Client: My target is an N-acetyltransferase. Which part of its surface does the binder cover?

Target: MMGDRDAVVVRQIVELPDQLDQLLLEAEAEGFEMISVLQDEWRSGANRFERPGEILALATIDGEVAGIGGTTQDFMDSGWLRMRRFYVRPAYRRLGVGRQIALFVLEHAKAFDRPIVLYTAGPEAEAFWPTIGFIPIERDNTTHIFRGKQ

Starting binder: MIDVDKLTPRELKRKVRELNDPELIKLYTMIVENTPIGGTPPIRMTKADRSYLVREIKKLLEERK

In silico complex, binder last:
Amino acid sequence: MMGDRDAVVVRQIVELPDQLDQLLLEAEAEGFEMISVLQDEWRSGANRFERPGEILALATIDGEVAGIGGTTQDFMDSGWLRMRRFYVRPAYRRLGVGRQIALFVLEHAKAFDRPIVLYTAGPEAEAFWPTIGFIPIERDNTTHIFRGKQ
Amino acid sequence: MIDVDKLTPRELKRKVRELNDPELIKLYTMIVENTPIGGTPPIRMTKADRSYLVREIKKLLEERK
Repeated sequence: MMGDRDAVVVRQIVELPDQLDQLLLEAEAEGFEMISVLQDEWRSGANRFERPGEILALATIDGEVAGIGGTTQDFMDSGWLRMRRFYVRPAYRRLGVGRQIALFVLEHAKAFDRPIVLYTAGPEAEAFWPTIGFIPIERDNTTHIFRGKQ
Repeated sequence: MIDVDKLTPRELKRKVRELNDPELIKLYTMIVENTPIGGTPPIRMTKADRSYLVREIKKLLEERK
């Protein structure tokens, strides 16, 4: 029934899905490298989102992969966490997918009481991250930090 | 100090081996660490240019350890 909402389902993943290839193809076509690097680092063992505070999440709508995103230890400071590897497929944009992934991942990361940062550029992302509690910060290779509920 | 923000992809490819480690990490971050939420990429370069730069940056950082 078209009157019911198509629910975005977000869940933690501990293995890369077969559908990652579709995310990869679409991300590369749009000029993004983060999914290619996600795949490479997973395969080599360099980053499987297994350390404290780390998580990788996948969003689906009606069983179709819609987007991905995660949190890792920060490469600038191991005492910090960083939001990384976010991508929403073009066909699934403007449906709240990115927001739902970000909130899911952030809720996990918040429990670890460490600074949570990210790098972003582009008008859409720069408008988005503040809506969930991030503010600008001056720090190398970083644009925003999570303020949380304070 | 080379300001990677102000270089074209052609200039970046030409100068990548001259970059110091902080400059390499900044360039890598610009290419790989963006967190888009349905937006467009801020850096306009070809797939070939991105792939080359990512590979070269990783190689240089590893060699300089």

Consultant: It covers an acidic stretch of the target (E28, E30, E33), two arginines (R84, R85) and an aromatic region around F32, Y119 and W129. The binder presents its second and third helices and the loop between them. All structures and binding outcomes here are computed, not measured.

Client: The first trial makes I25Q/I31V in the binder. What happens?

Consultant: I25 grazes target F75, and I31 rests on target E33. The pair is predicted to be neutral, so the parent stays. Q25 settles against F75 while V31 draws back, perhaps an even trade.

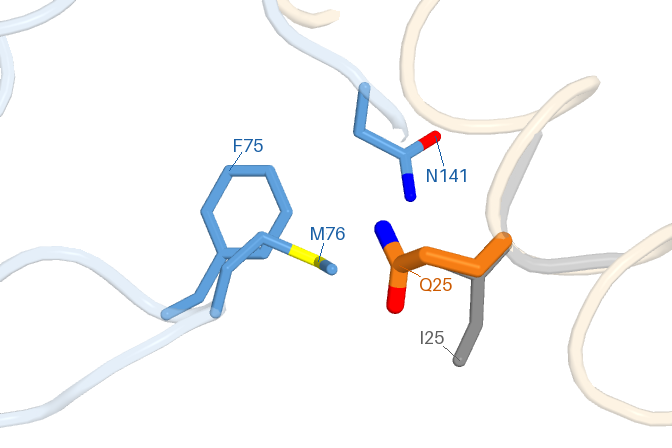
I25Q near target F75, M76 and N141, with the old side chain gray, the new one orange and target residues blue. The close-ups each come from a single predicted structure, whose polar contacts are dashed; the text counts only contacts that most of the models share.

Client: And E33Q/R50M?

Consultant: Binder E33 forms salt bridges with target R84 and R85, and binder R50 with target E33. Predicted affinity falls sharply, and no reliable complex emerges. Removing both charges probably costs the pairing on either side.

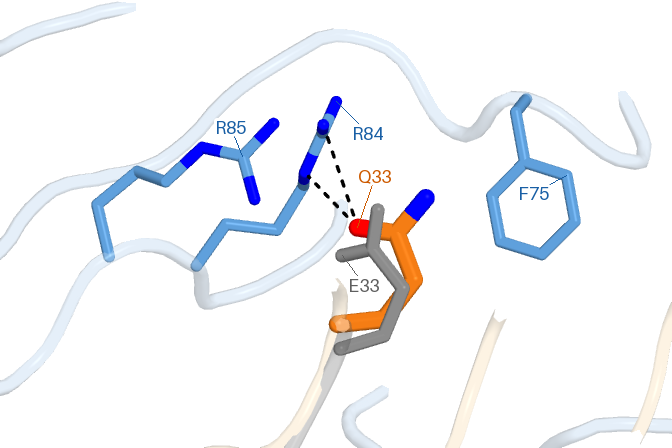
E33Q with target F75, R84 and R85.

Client: What about N34L/T35W?

Consultant: N34 hydrogen-bonds to target T120 and A121, and T35 to target Y119, T120 and W129. This is predicted to be severely damaging, leaving the binder's placement uncertain. Both polar side chains are gone, and tryptophan may not fit threonine's space.

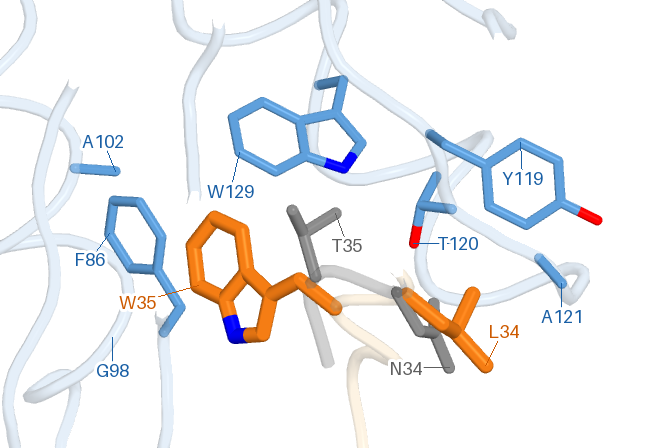
N34L/T35W near target Y119, T120, A121 and W129.

Client: Next is I31V/K47E.

Consultant: I31 lies against target E33, while K47 pairs with target E28 and E33. The variant is predicted to bind more weakly. V31 keeps its contact, but E47 loses both salt bridges. Repulsion between acids is the likelier cause, since I31V appeared earlier without a net penalty.

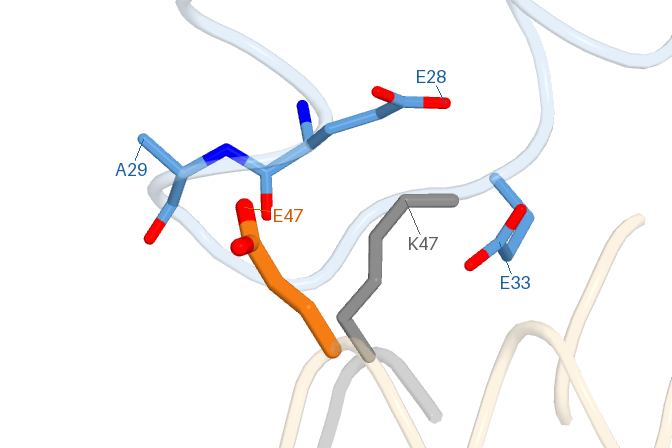
K47E beside target E28, A29 and E33.

Client: How does T29W/V32W fare?

Consultant: T29 sits against target Y119 and N141, and V32 against target E33 and V37. The change is predicted to be strongly deleterious, with no dependable binding mode. Two large rings may crowd this helix off the surface.

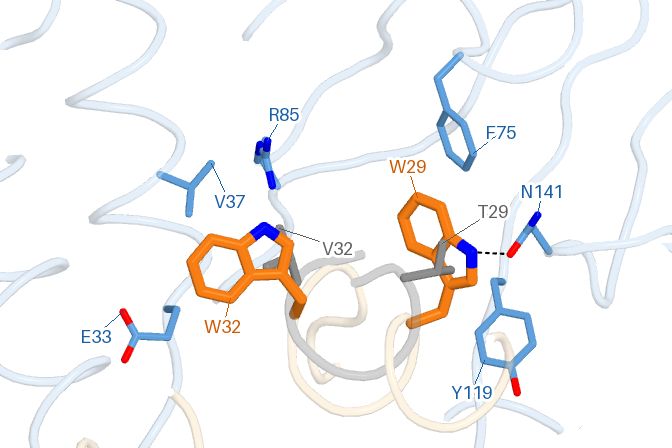
T29W/V32W among target E33, V37, Y119 and N141.

Client: What does M30L/N34P do?

Consultant: M30 only brushes target Y119, and N34 has its hydrogen bonds to target T120 and A121. Predicted affinity rises, making this the parent. L30 and P34 touch lightly and those bonds disappear, but binder T29 gains a hydrogen bond to target N141, and T35 meets target F86. Proline may steady the loop, though neither substitution can be credited alone.

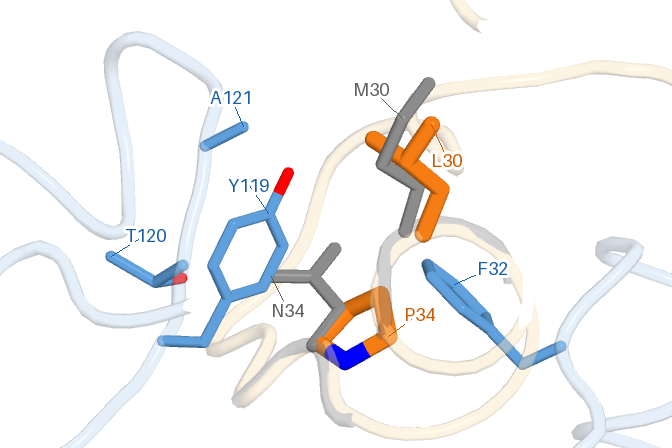
M30L/N34P near target F32, Y119, T120 and A121.

Client: Then T35Y/T40D?

Consultant: T35 holds its hydrogen-bond network beside target W129, whereas T40 just reaches target F32. Binding is predicted to be far weaker, and the model cannot settle on a complex. As with tryptophan, an aromatic at 35 may be too big, although D40 could contribute.

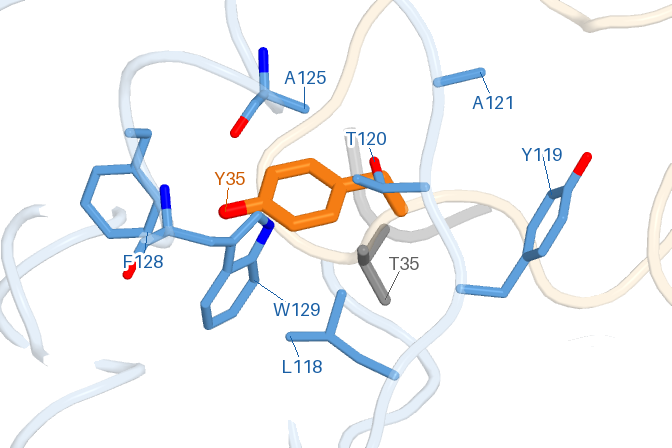
T35Y, overlaid on the parent's pose, near target Y119, T120 and W129.

Client: And I25L/T40S?

Consultant: Both old residues are peripheral, I25 near target F75 and T40 near target F32. This is predicted to be beneficial and becomes the parent. L25 packs against F75, while S40 stays marginal. Leucine suits an aromatic neighbor, but Q25 also reached it without a net gain, so the explanation is incomplete.

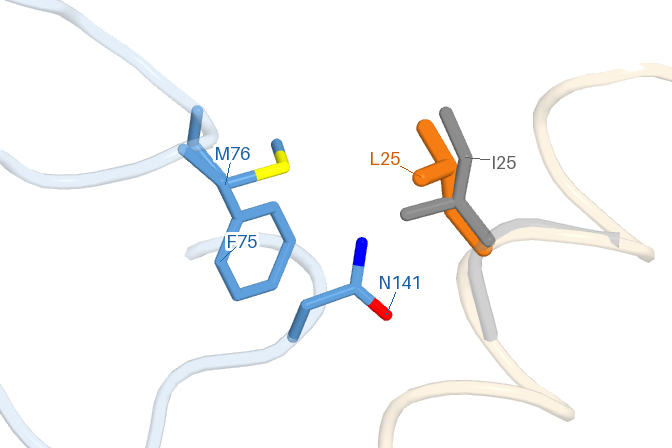
I25L with target F75, M76 and N141.

Client: What comes of K26M/P42A?

Consultant: K26 skims target N141, and P42 rests on target A121. Predicted affinity falls. M26 finds target Y119, but A42 nearly loses A121, and binder K47 drops a hydrogen bond that the parent makes to target S36. Proline's contact and rigidity may outweigh the new packing.

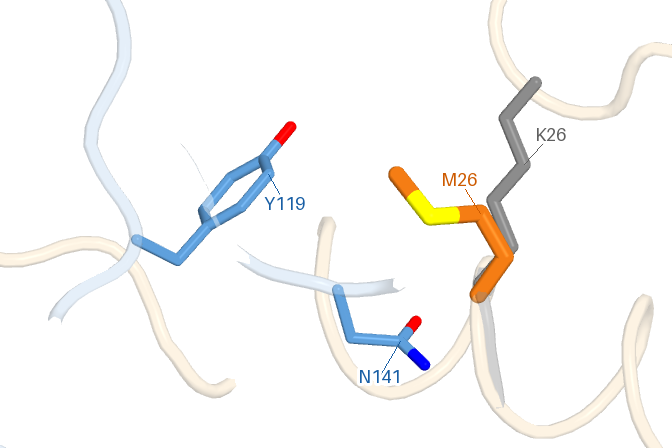
K26M near target Y119 and N141.

Client: Suppose we take P36W/R50Y.

Consultant: P36 nestles against target F32 and M34. R50 pairs with target E33 and bonds to the backbone of target E28. The combination is predicted to be highly damaging. W36 reaches target Y87, V88 and R93, but Y50 loses both polar interactions, K47 loses target E33, and T35's backbone loses target W129. Extra surface apparently cannot replace these.

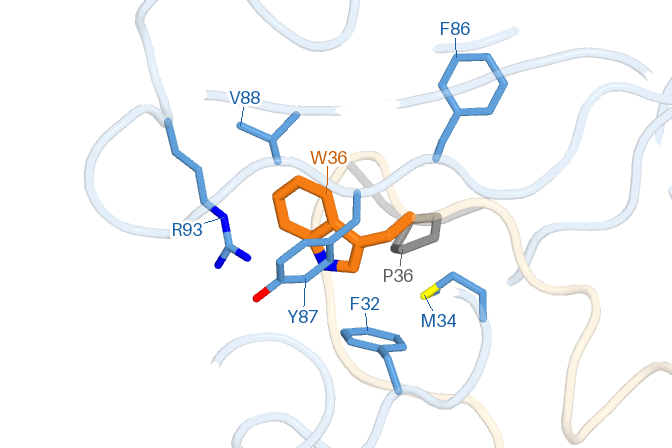
P36W among target F32, M34, Y87, V88 and R93.

Client: How about S40L/P41N?

Consultant: S40 hardly meets target F32, while P41 lies on target G31 and F32. Predicted affinity drops steeply, with no trustworthy arrangement. The loop may need proline's shape, a small residue at 40, or both.

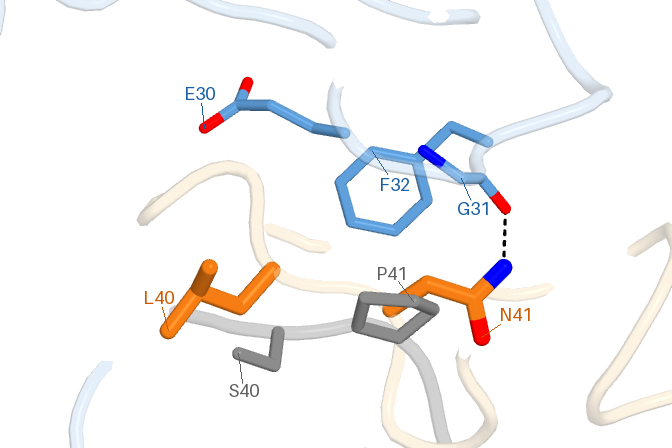
S40L/P41N beside target E30, G31 and F32.

Client: And P34A/G39Q?

Consultant: P34 lightly touches target M34 and Y119, and G39 target F32 and E124. The variant is predicted to bind much more weakly. A34 packs against Y119 and Q39 bonds to target A121's backbone, yet T35 and K47 both lose polar contacts. Replacing proline and glycine plausibly reshapes the loop.

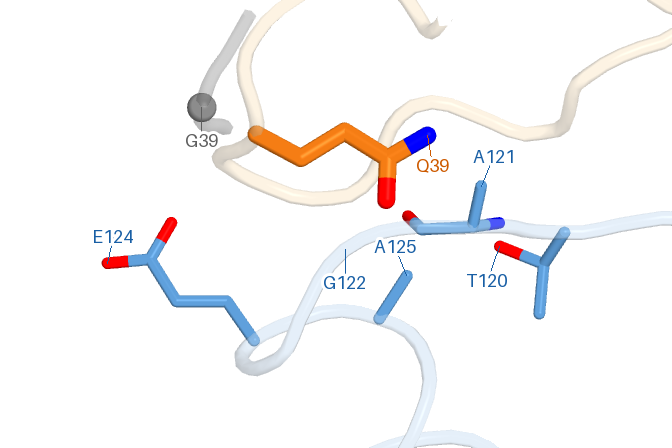
G39Q near target T120, A121 and E124.

Client: What happens with L30S/K47I?

Consultant: L30 grazes target Y119, and K47 engages target E28, E33 and S36. This is predicted to be strongly deleterious. S30 remains marginal, and I47 merely rests on E28. Losing the positive charge fits the K47E result, though serine may also weaken the binder's helix.

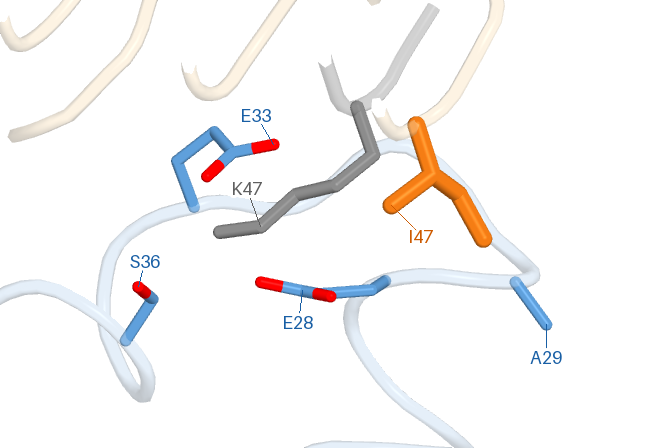
K47I with target E28, E33 and S36.

Client: Now G39Y/S51K.

Consultant: G39 has faint contacts with target F32 and E124, and S51 with target E33. A large fall in affinity is predicted. Y39 meets target R93, and K51 pairs with target E28 and E33, but K47 loses its E33 bridge and T35 a bond to target W129. The lysines may compete, or tyrosine may distort the loop.

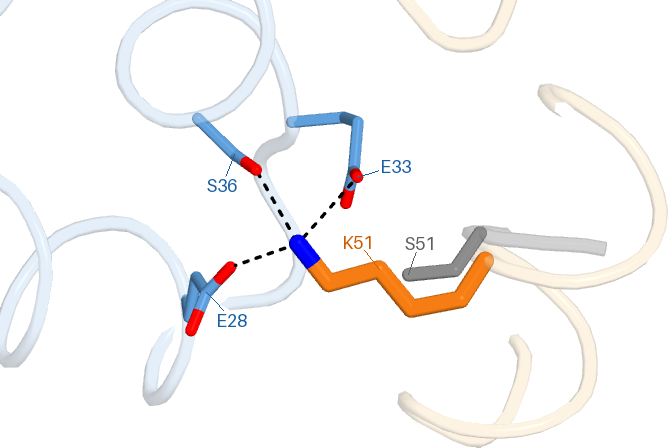
S51K beside target E28, E33 and S36.

Client: What of I31R/G38D?

Consultant: I31 leans on target E33, and G38 barely reaches target R93. Although the new charges look complementary, the pair is predicted to be very damaging, and no convincing complex forms. The turn may require glycine's flexibility, or arginine may not fit.

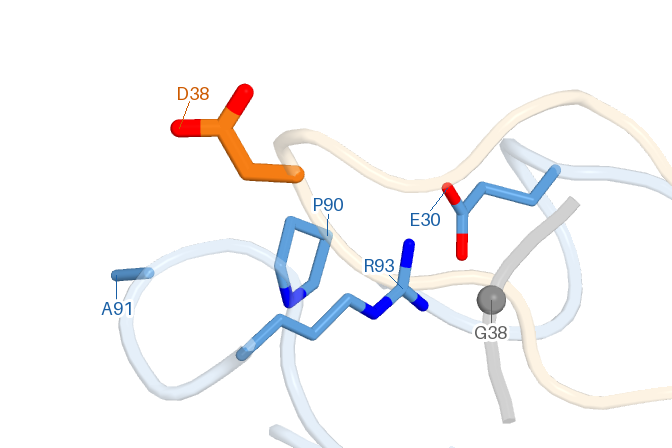
G38D, overlaid on the parent's pose, near target E30, P90, A91 and R93.

Client: And R44K/R50E?

Consultant: R44 only skirts target E30, while R50 bridges to target E33. Predicted binding is far weaker, with the binder's position unresolved. R44K preserves charge, so suspicion falls on placing glutamate against an acidic surface.

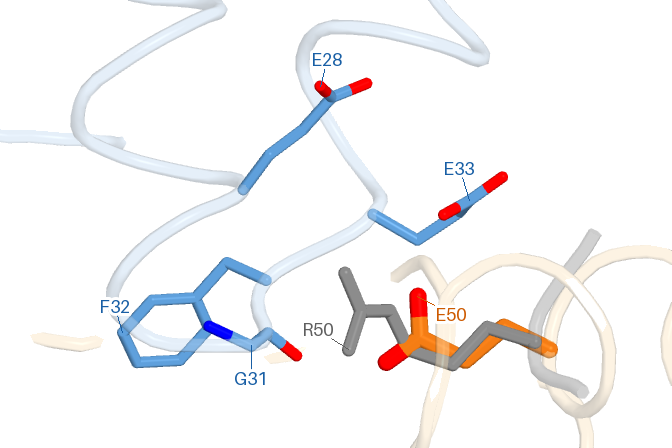
R50E near target E28, G31, F32 and E33.

Client: Which design is best overall?

Consultant: The one carrying I25L/M30L/N34P/T40S. It is predicted to bind far more tightly than the starting binder, with a confidently modelled interface.

Its sequence is: MIDVDKLTPRELKRKVRELNDPELLKLYTLIVEPTPIGGSPPIRMTKADRSYLVREIKKLLEERK

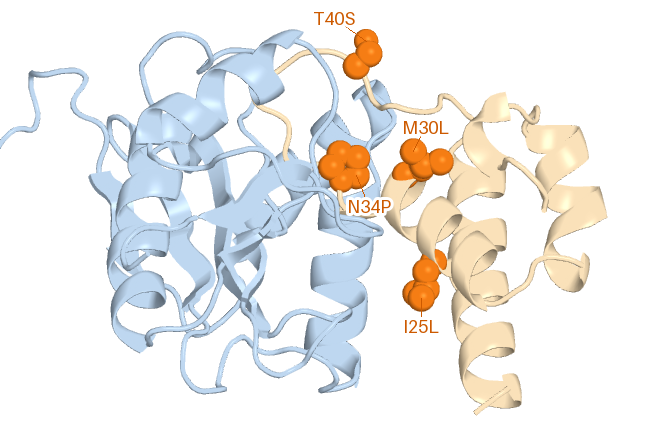
The final complex, with the target pale blue, the binder pale orange and side chains changed from the start as orange spheres.

Client: So what does this target want from a binder?

Consultant: The predictions favor matched charges around a closely fitted loop. Keep binder K47 and R50 positive against target E28 and E33, and binder E33 negative against target R84 and R85. Keep the small, polar T35 for hydrogen bonds to target Y119, T120 and W129.

Around it, they favor prolines at binder positions 34, 36, 41 and 42, glycines at 38 and 39, serine at 40, compact residues at 29 and 32, and leucines at 25 and 30. These preferences are inferred from paired substitutions, so individual contributions remain uncertain.

Avoid large aromatics at 29, 32, 35, 36 or 39, loss of positive charge at 47 or 50, and new contacts that come at the expense of the existing polar network.